Changes to a nanobody against a bacterial CPCC domain protein

The target is a bacterial cysteine-rich CPCC domain-containing protein: MSASSPYPCPCCGHQVLEAMPGSYEICPVCFWEDDGVQFRWPTMAGGANNVSLVDAQRNYRAFGACEQRSRPHVRPPAEDEPLDPAWRPIDLTRDSFEDWDDPDRPPWPDDRSVLCWWLPTFWRRDRP

The starting nanobody, numbered sequentially along its chain, is: QVQLVESGGGLVQPGGSLRLSCAASGRTFSSGYIFLMAWFRQAPGQGLEAVATISYGGTYIYYADSVKGRFTISRDNSKNTLYLQMNSLRAEDTAVYYCAAMSAFSDDYDYWGQGTLVTVSS

Co-folded model of the target and the binder:
Amino acid sequence: MSASSPYPCPCCGHQVLEAMPGSYEICPVCFWEDDGVQFRWPTMAGGANNVSLVDAQRNYRAFGACEQRSRPHVRPPAEDEPLDPAWRPIDLTRDSFEDWDDPDRPPWPDDRSVLCWWLPTFWRRDRP
Amino acid sequence: QVQLVESGGGLVQPGGSLRLSCAASGRTFSSGYIFLMAWFRQAPGQGLEAVATISYGGTYIYYADSVKGRFTISRDNSKNTLYLQMNSLRAEDTAVYYCAAMSAFSDDYDYWGQGTLVTVSS
């Protein structure tokens, strides 16, 4: 069957997820749970993960886990779990995200790739 | 899953006041996943009417014109509770009042309480 996981973890970027963001899978590398709400609103803390996605990405770079309490559960990426070459961490100076408390928001997209900040399909991509 | 339970309904005279409460429970609710909460009502022989809506952060509040100035919606996120303070009640406010919630995952109100009856009669 398909053994590959073509989708990067939003936190660490390693190809470990079987589905587009919002799968509720837990990344085996950094222990981030793929919470679609924290993906669409990456500065929101207190979802499936205690920390926001932005903070989790910083934590992973600093100590190899999405948050301190996850450190006993993480492991290095496996040989078949490479860093996705297209993925990058969020850069809030370049990447625009919605205000989660604003009711004037578009419906959830059918194509979840528009929520991926690292893809050219990102729906809030700023113009230079 | 989220469960919503209303309370505070009853019989009241015109001009009176009632305070409805909606207790919410479930993993999703306590983590801020609930984007909007609202009170709806259904009077006998009529359709469902949105009465008041409040966002999680409280920065957005809506009232139906028929209740504006008389009803106040509020929410206490630390207690996972939604309130509706109903003042200057009128006979046309008689209805079953429902608490509803829209999760951040959805574009619709997916969670509904069973309703609480408010009767305004002399």

Every structure and binding outcome here comes from prediction, with nothing measured.

The first mutant combines p.Phe35Arg in CDR1 with p.Ala104Trp in CDR3 and is predicted to destabilize the complex. In the starting design, our parent, Phe35 lies against target Trp100, Asp102, Pro103 and Arg105, while Ala104 meets target Val37 and hydrogen-bonds through its backbone to Trp108. The mutant cannot be placed reliably, so charge repulsion near Arg105 and crowding near Val37 are only possibilities.

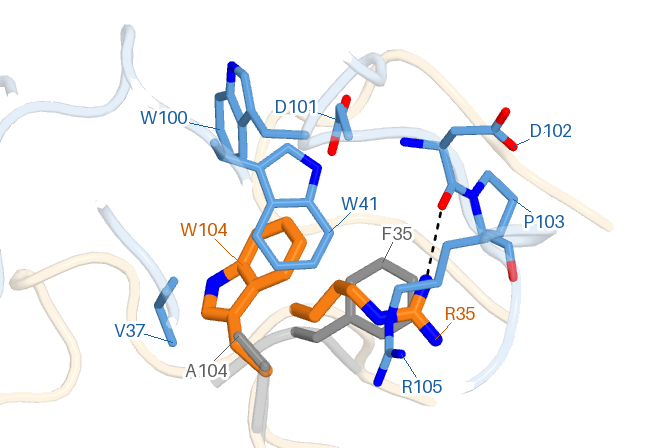
Binder changes p.Phe35Arg and p.Ala104Trp, with old side chains gray and new ones orange, among blue target residues including Val37, Trp100 and Arg105. In every panel, a dashed line is a polar contact in that particular model; some don't hold up in repeat predictions, and the text doesn't count them.

Pairing p.Ala104Ser with p.Phe105Trp in CDR3 comes out behind in the prediction. The parent's Ala104 and Phe105 share target Val37, and the phenyl ring also reaches Tyr24 and Gly36. A hydroxyl and a larger ring may suit this nonpolar patch poorly, but there is no dependable pose to check.

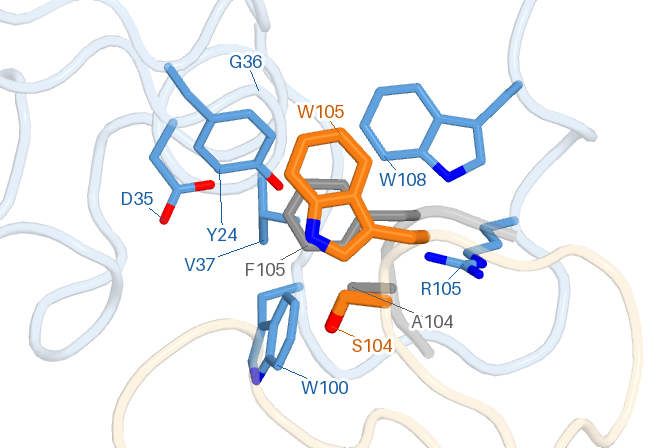
Changes p.Ala104Ser and p.Phe105Trp near target Tyr24, Val37 and Trp108.

Together, p.Ser31Phe in CDR1 and p.Tyr60Leu in CDR2 are predicted to be deleterious. Binder Ser31 has no consistent partner, whereas Tyr60 rests on target Pro103. Aromatic rings pair well with proline, which leucine may not reproduce, although the mutant's placement is too uncertain to tell.

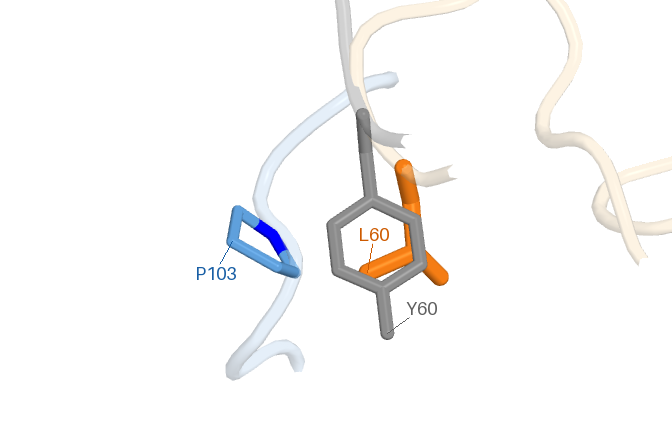
The p.Tyr60Leu change beside target Pro103.

With p.Gly58Asn in CDR2 and p.Ala104Asp, the design falls behind in the prediction. Binder Gly58 only grazes target Asp101, and Ala104 sits against target Val37. No convincing pose emerges, but burying a carboxylate beside valine would plausibly be costly, as might losing glycine's backbone freedom.

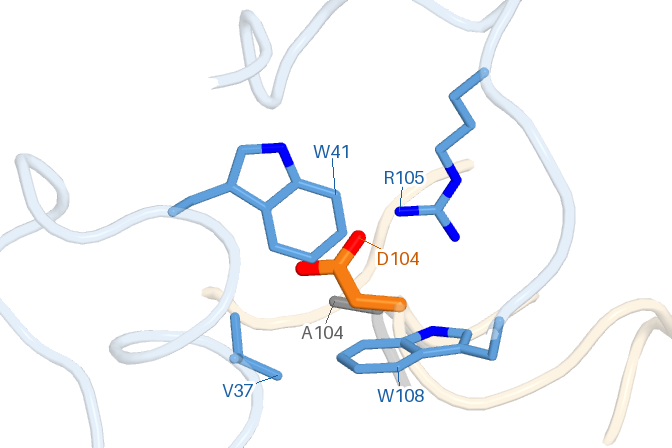
The p.Ala104Asp change, overlaid on the parent's pose, with target Val37, Trp41, Arg105 and Trp108.

The combination of p.Phe29Arg in CDR1 and p.Thr59Arg in CDR2 is predicted to stabilize the complex greatly. Binder Thr59 hydrogen-bonds to target Asp101 through both side chain and backbone. Arginine keeps the backbone bond, lies along Asp101 and forms salt bridges to it and to target Asp99. Position 29 has no persistent contact before or after, so matching this acidic loop is the likelier explanation, though neither change is tested alone. This mutant becomes the parent.

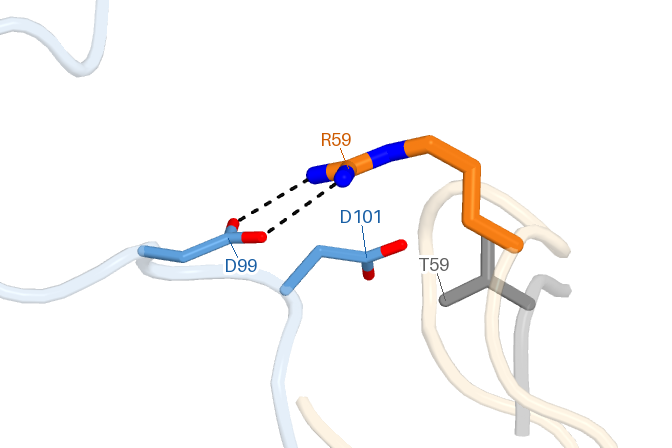
The p.Thr59Arg change with target Asp99 and Asp101.

Against that parent, p.Phe35Trp with p.Arg59Lys is predicted to be deleterious. The indole retains target Pro103 and Arg105 and gains Trp100, including a hydrogen bond to its backbone, but gives up Asp101 and Asp102. Lysine bridges to target Asp99 and loses every contact arginine made with Asp101. Both changes conserve the general chemistry, yet both withdraw from Asp101, which may be the cost.

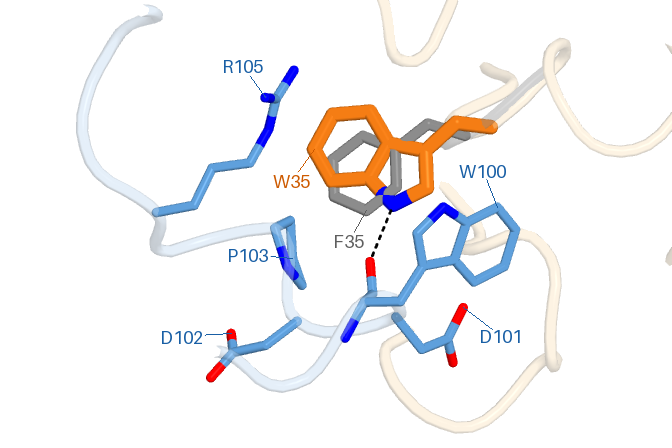
The p.Phe35Trp change against target Trp100 through Pro103 and Arg105.

The CDR1 mutant carrying p.Arg29Tyr and p.Ser30Asp comes out behind in the prediction. Neither residue at binder position 29 engages the target consistently, and Asp30 loses the contact serine made with target Gly47. Shifting charge toward negative may be unhelpful against an acidic target, but the contacts alone explain little.

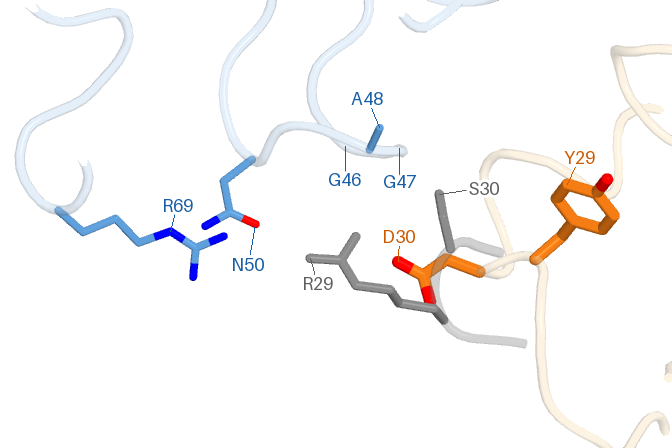
Changes p.Arg29Tyr and p.Ser30Asp near target Gly46, Gly47 and Ala48.

On its own, p.Phe35Asp is predicted to destabilize the complex severely. The parent's ring spans target Asp101, Asp102, Pro103 and Arg105, and without it the binder finds no reliable pose. Here the effect belongs to one position. Aspartate probably removes a broad packing surface while bringing negative charge to an already acidic loop.

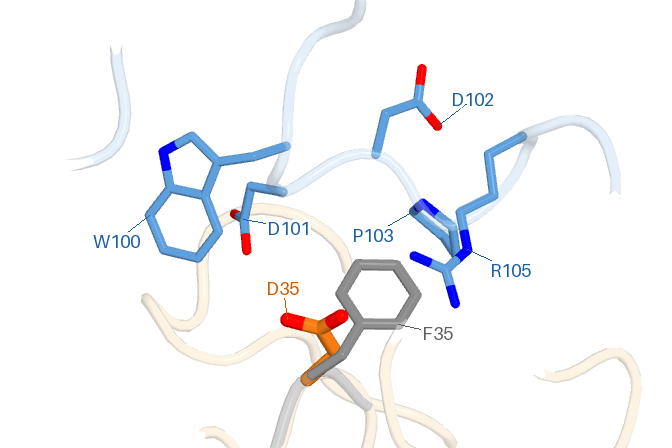
The p.Phe35Asp change, superimposed on the parent's pose, with target Asp101, Asp102, Pro103 and Arg105.

Introducing p.Tyr60His with the CDR3 change p.Asp107Ser is predicted to be deleterious. Histidine still covers target Asp101, Asp102 and Pro103 but lacks the hydrogen bond to Asp99 that tyrosine makes in this parent. Binder Asp107 touches target Pro107 and hydrogen-bonds to the Trp108 backbone, and serine sustains neither interaction. Binder Phe35 also slips off Asp101, so the losses involve all three loops.

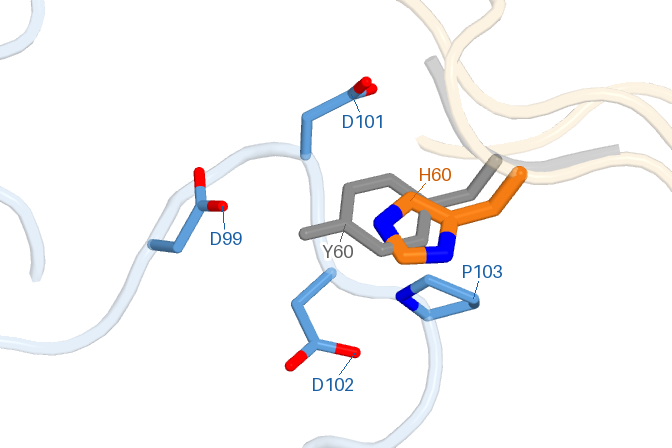
The p.Tyr60His change alongside target Asp99, Asp101, Asp102 and Pro103.

For p.Ser30Ala plus p.Tyr60Leu, the prediction puts the mutant far behind. The parent's Ser30 touches target Gly47, while Tyr60 bonds to target Asp99 and covers Asp101 through Pro103. The new contacts cannot be assigned with confidence. Leucine at 60 now appears in two unfavorable pairs, which suggests that the phenol matters without isolating it.

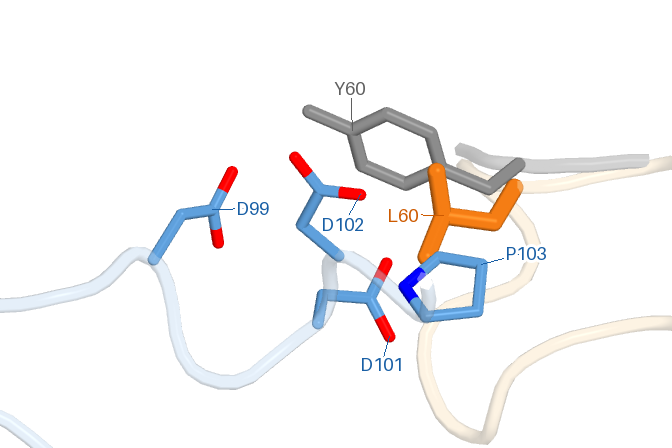
The p.Tyr60Leu change, placed in the parent's pose, near target Asp99 and Asp101 through Pro103.

Two CDR2 changes, p.Gly57His and p.Arg59His, are together predicted to destabilize the complex. His57 keeps glycine's backbone hydrogen bond to target Asp101 and adds packing there. His59 also hydrogen-bonds to Asp101, but this shorter, mostly neutral side chain makes neither of arginine's salt bridges. Binder Phe35 loses Asp101 and Tyr60 its bond to target Asp99, and these losses apparently outweigh the gains.

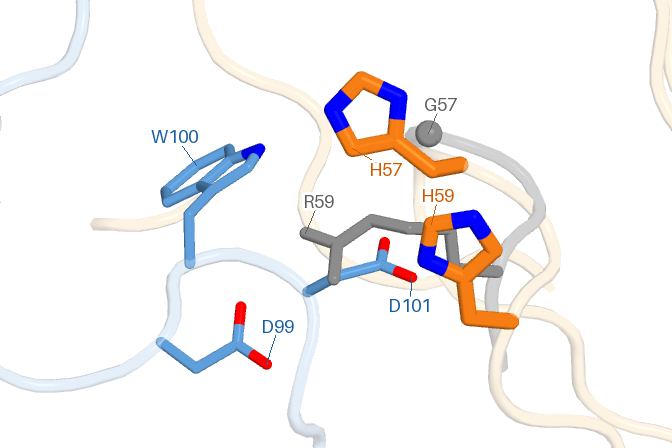
Changes p.Gly57His and p.Arg59His beside target Asp99, Trp100 and Asp101.

A mutant with p.Gly57Tyr and p.Tyr60Lys trails the parent in the prediction. Tyr57 preserves the backbone bond to target Asp101 and leans on both Trp100 and Asp101. Lys60, however, retains only Pro103 among tyrosine's target partners. Binder Arg59 loses its bridge to Asp99 and Phe35 its contact with Asp101, so extra positive charge does not necessarily improve the fit to this acidic loop.

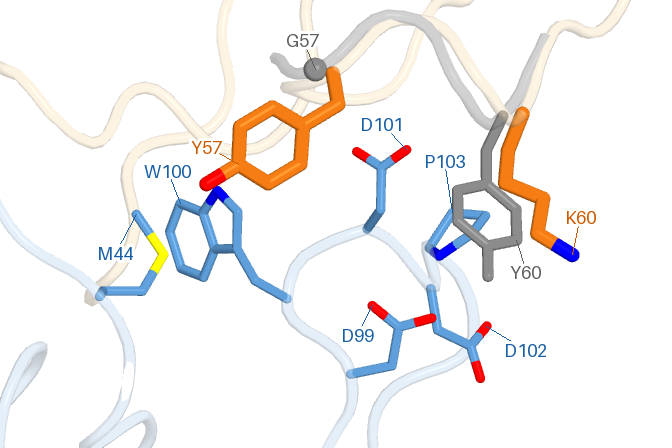
Changes p.Gly57Tyr and p.Tyr60Lys around target Asp99 through Pro103.

The single change p.Gly57Leu is predicted to be beneficial. The backbone hydrogen bond to target Asp101 survives, and leucine adds a side chain that nestles against Trp100 and Asp101. It likely helps by covering surface that glycine leaves open. Histidine and tyrosine also add packing here, so their accompanying changes may have masked a benefit. Leu57 is carried into the new parent.

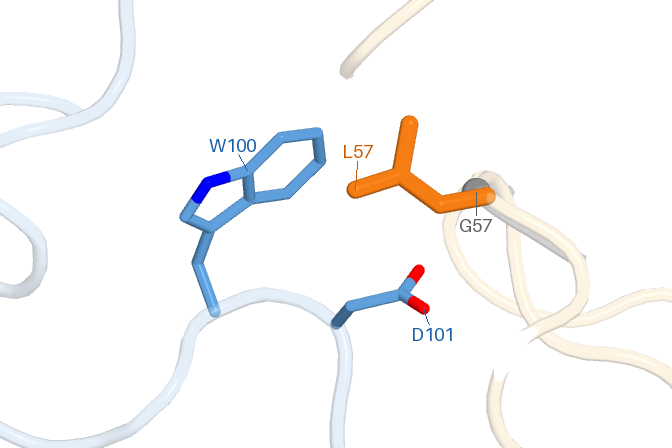
The p.Gly57Leu change next to target Trp100 and Asp101.

Combining p.Arg29Leu with the reversion p.Arg59Thr is predicted to destabilize the complex. Binder Arg29 only brushes target Gly47, and leucine finds no regular partner. Threonine at 59 offers a hydrogen bond to target Asp101 in place of salt bridges to Asp99 and Asp101, again pointing to the value of arginine's reach and charge.

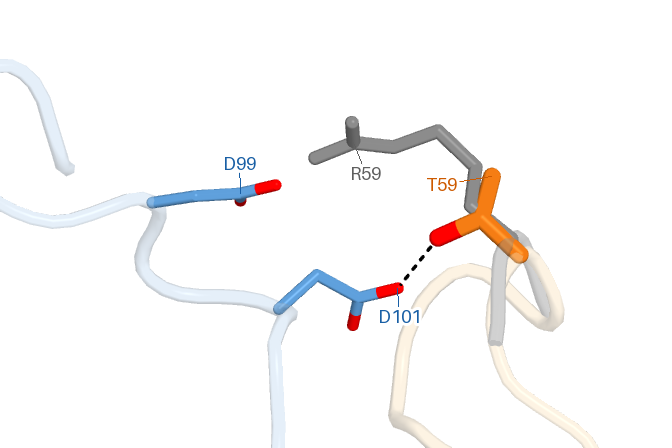
The p.Arg59Thr change facing target Asp99 and Asp101.

The pair p.Tyr60Arg and p.Ala104Ile is predicted to be strongly deleterious. Arg60 trades tyrosine's hydrogen bond and Asp101 contact for salt bridges to target Asp99 and Asp102. Ile104 keeps alanine's interactions, reaches target Trp41 and adds a backbone bond to target Arg105. Nearby, though, binder Phe105 leaves target Tyr24, and binder Asp107 loses its bond to the Trp108 backbone. The branched side chain may displace CDR3, but the contacts do not readily account for so large a setback.

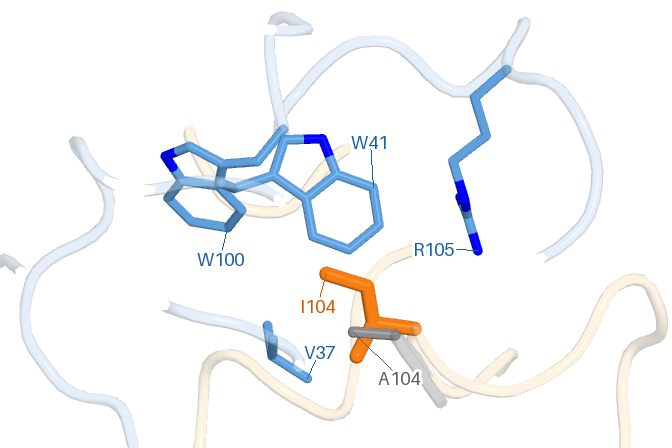
The p.Ala104Ile change among target Val37, Trp41, Trp100 and Arg105.

With p.Tyr56Arg and p.Tyr60Asn, both in CDR2, the mutant comes out behind in the prediction. Position 56 keeps its backbone bond to target Asp101 but no longer lies against Trp100. Asn60 touches target Pro103 and bonds to the Asp101 backbone, giving up the Asp99 bond and tyrosine's wider coverage. Polar contacts seem a poor substitute for these aromatic surfaces.

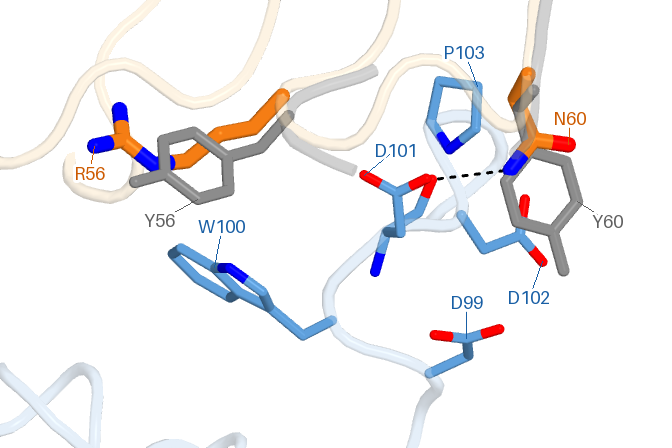
Changes p.Tyr56Arg and p.Tyr60Asn along target Asp99 through Pro103.

Making p.Tyr33Ser in CDR1 together with p.Arg59Ser is predicted to be deleterious. Binder Tyr33 fits against target Val37, Met44 and Gly47 and hydrogen-bonds to target Asp35 and the Ala48 backbone, whereas serine merely skims Gly46 and Trp100. Ser59 replaces the salt bridges with hydrogen bonds to target Asp101. Either shortening could explain the result.

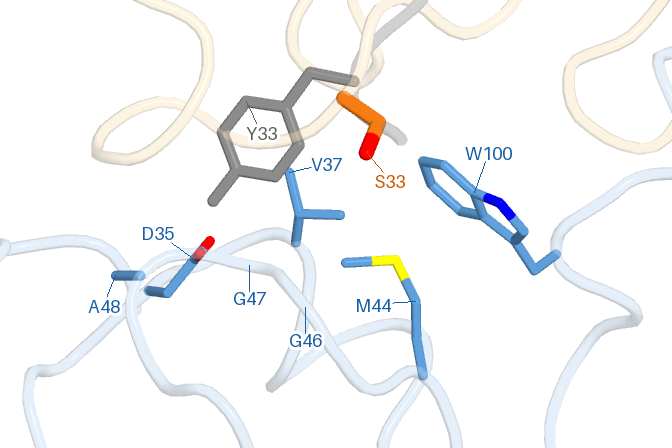
The p.Tyr33Ser change with target Asp35, Val37, Met44, Gly47 and Ala48.

The mutant bearing p.Ser31Gly and p.Phe105Leu comes out ahead in the prediction. Gly31 lightly touches target Gly47 and Ala48, where serine had no lasting contact. Leu105 keeps target Val37, lets go of Tyr24 and gains a backbone hydrogen bond to Trp108, while binder Arg59 loses its bridge to Asp101. The smaller residues may let CDR1 and CDR3 settle more comfortably, though their effects cannot be separated. Both changes are kept.

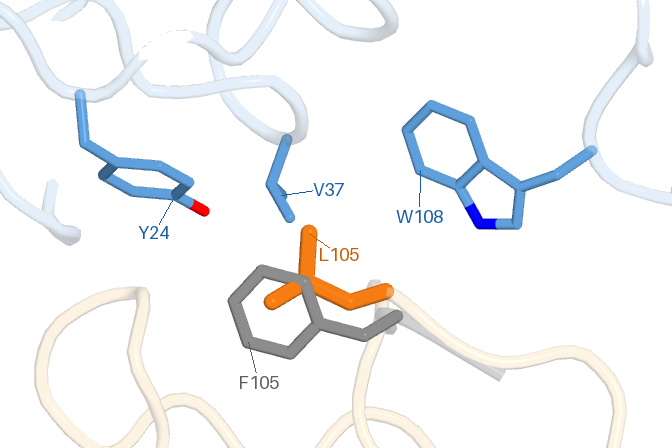
The p.Phe105Leu change near target Tyr24, Val37 and Trp108.

The best design overall carries p.Phe29Arg, p.Ser31Gly, p.Gly57Leu, p.Thr59Arg and p.Phe105Leu: QVQLVESGGGLVQPGGSLRLSCAASGRTRSGGYIFLMAWFRQAPGQGLEAVATISYLGRYIYYADSVKGRFTISRDNSKNTLYLQMNSLRAEDTAVYYCAAMSALSDDYDYWGQGTLVTVSS

It comes out far ahead of the start in the prediction, with moderate confidence in its interface. CDR1 sits differently in this model. Arg29 now meets target Tyr24 and forms a salt bridge with Glu33, Ser30 hydrogen-bonds to target Asp35, and Tyr33 lies against target Val37, Met44 and Trp100.

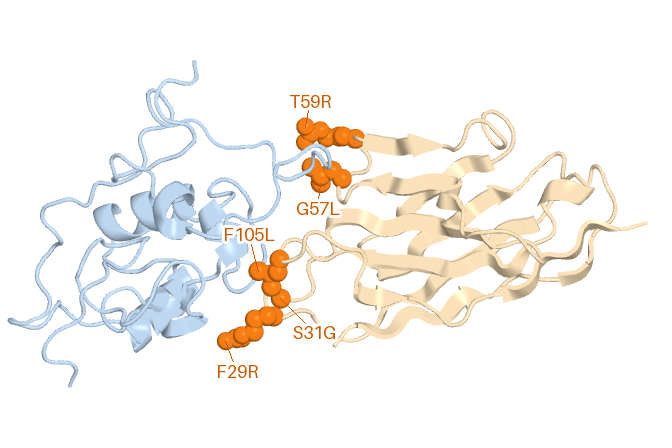
The whole final complex, with the target pale blue, the binder pale orange and side chains that differ from the start as orange spheres.

The predictions favor a binder that grips the target's Asp99 to Pro103 loop with both packing and well-placed charge. That means phenylalanine at binder position 35, tyrosines at 56 and 60, leucine at 57 against target Trp100, and arginine at 59 reaching target Asp99. Around target Val37, they favor binder Tyr33, a small nonpolar Ala104, and Leu105 in company with Gly31, while the CDR3 backbone and Asp107 supply hydrogen bonds to target Arg105 or Trp108.

The clearest thing to avoid is aspartate at binder position 35. Paired changes also argue, less directly, against removing the interface tyrosines, replacing Arg59 even with lysine, or making position 104 bulky or polar. Added salt bridges are no guarantee of predicted stability, and the models favor new contacts that leave the aromatic packing on the acidic loop and the CDR3 hydrogen bonds in place.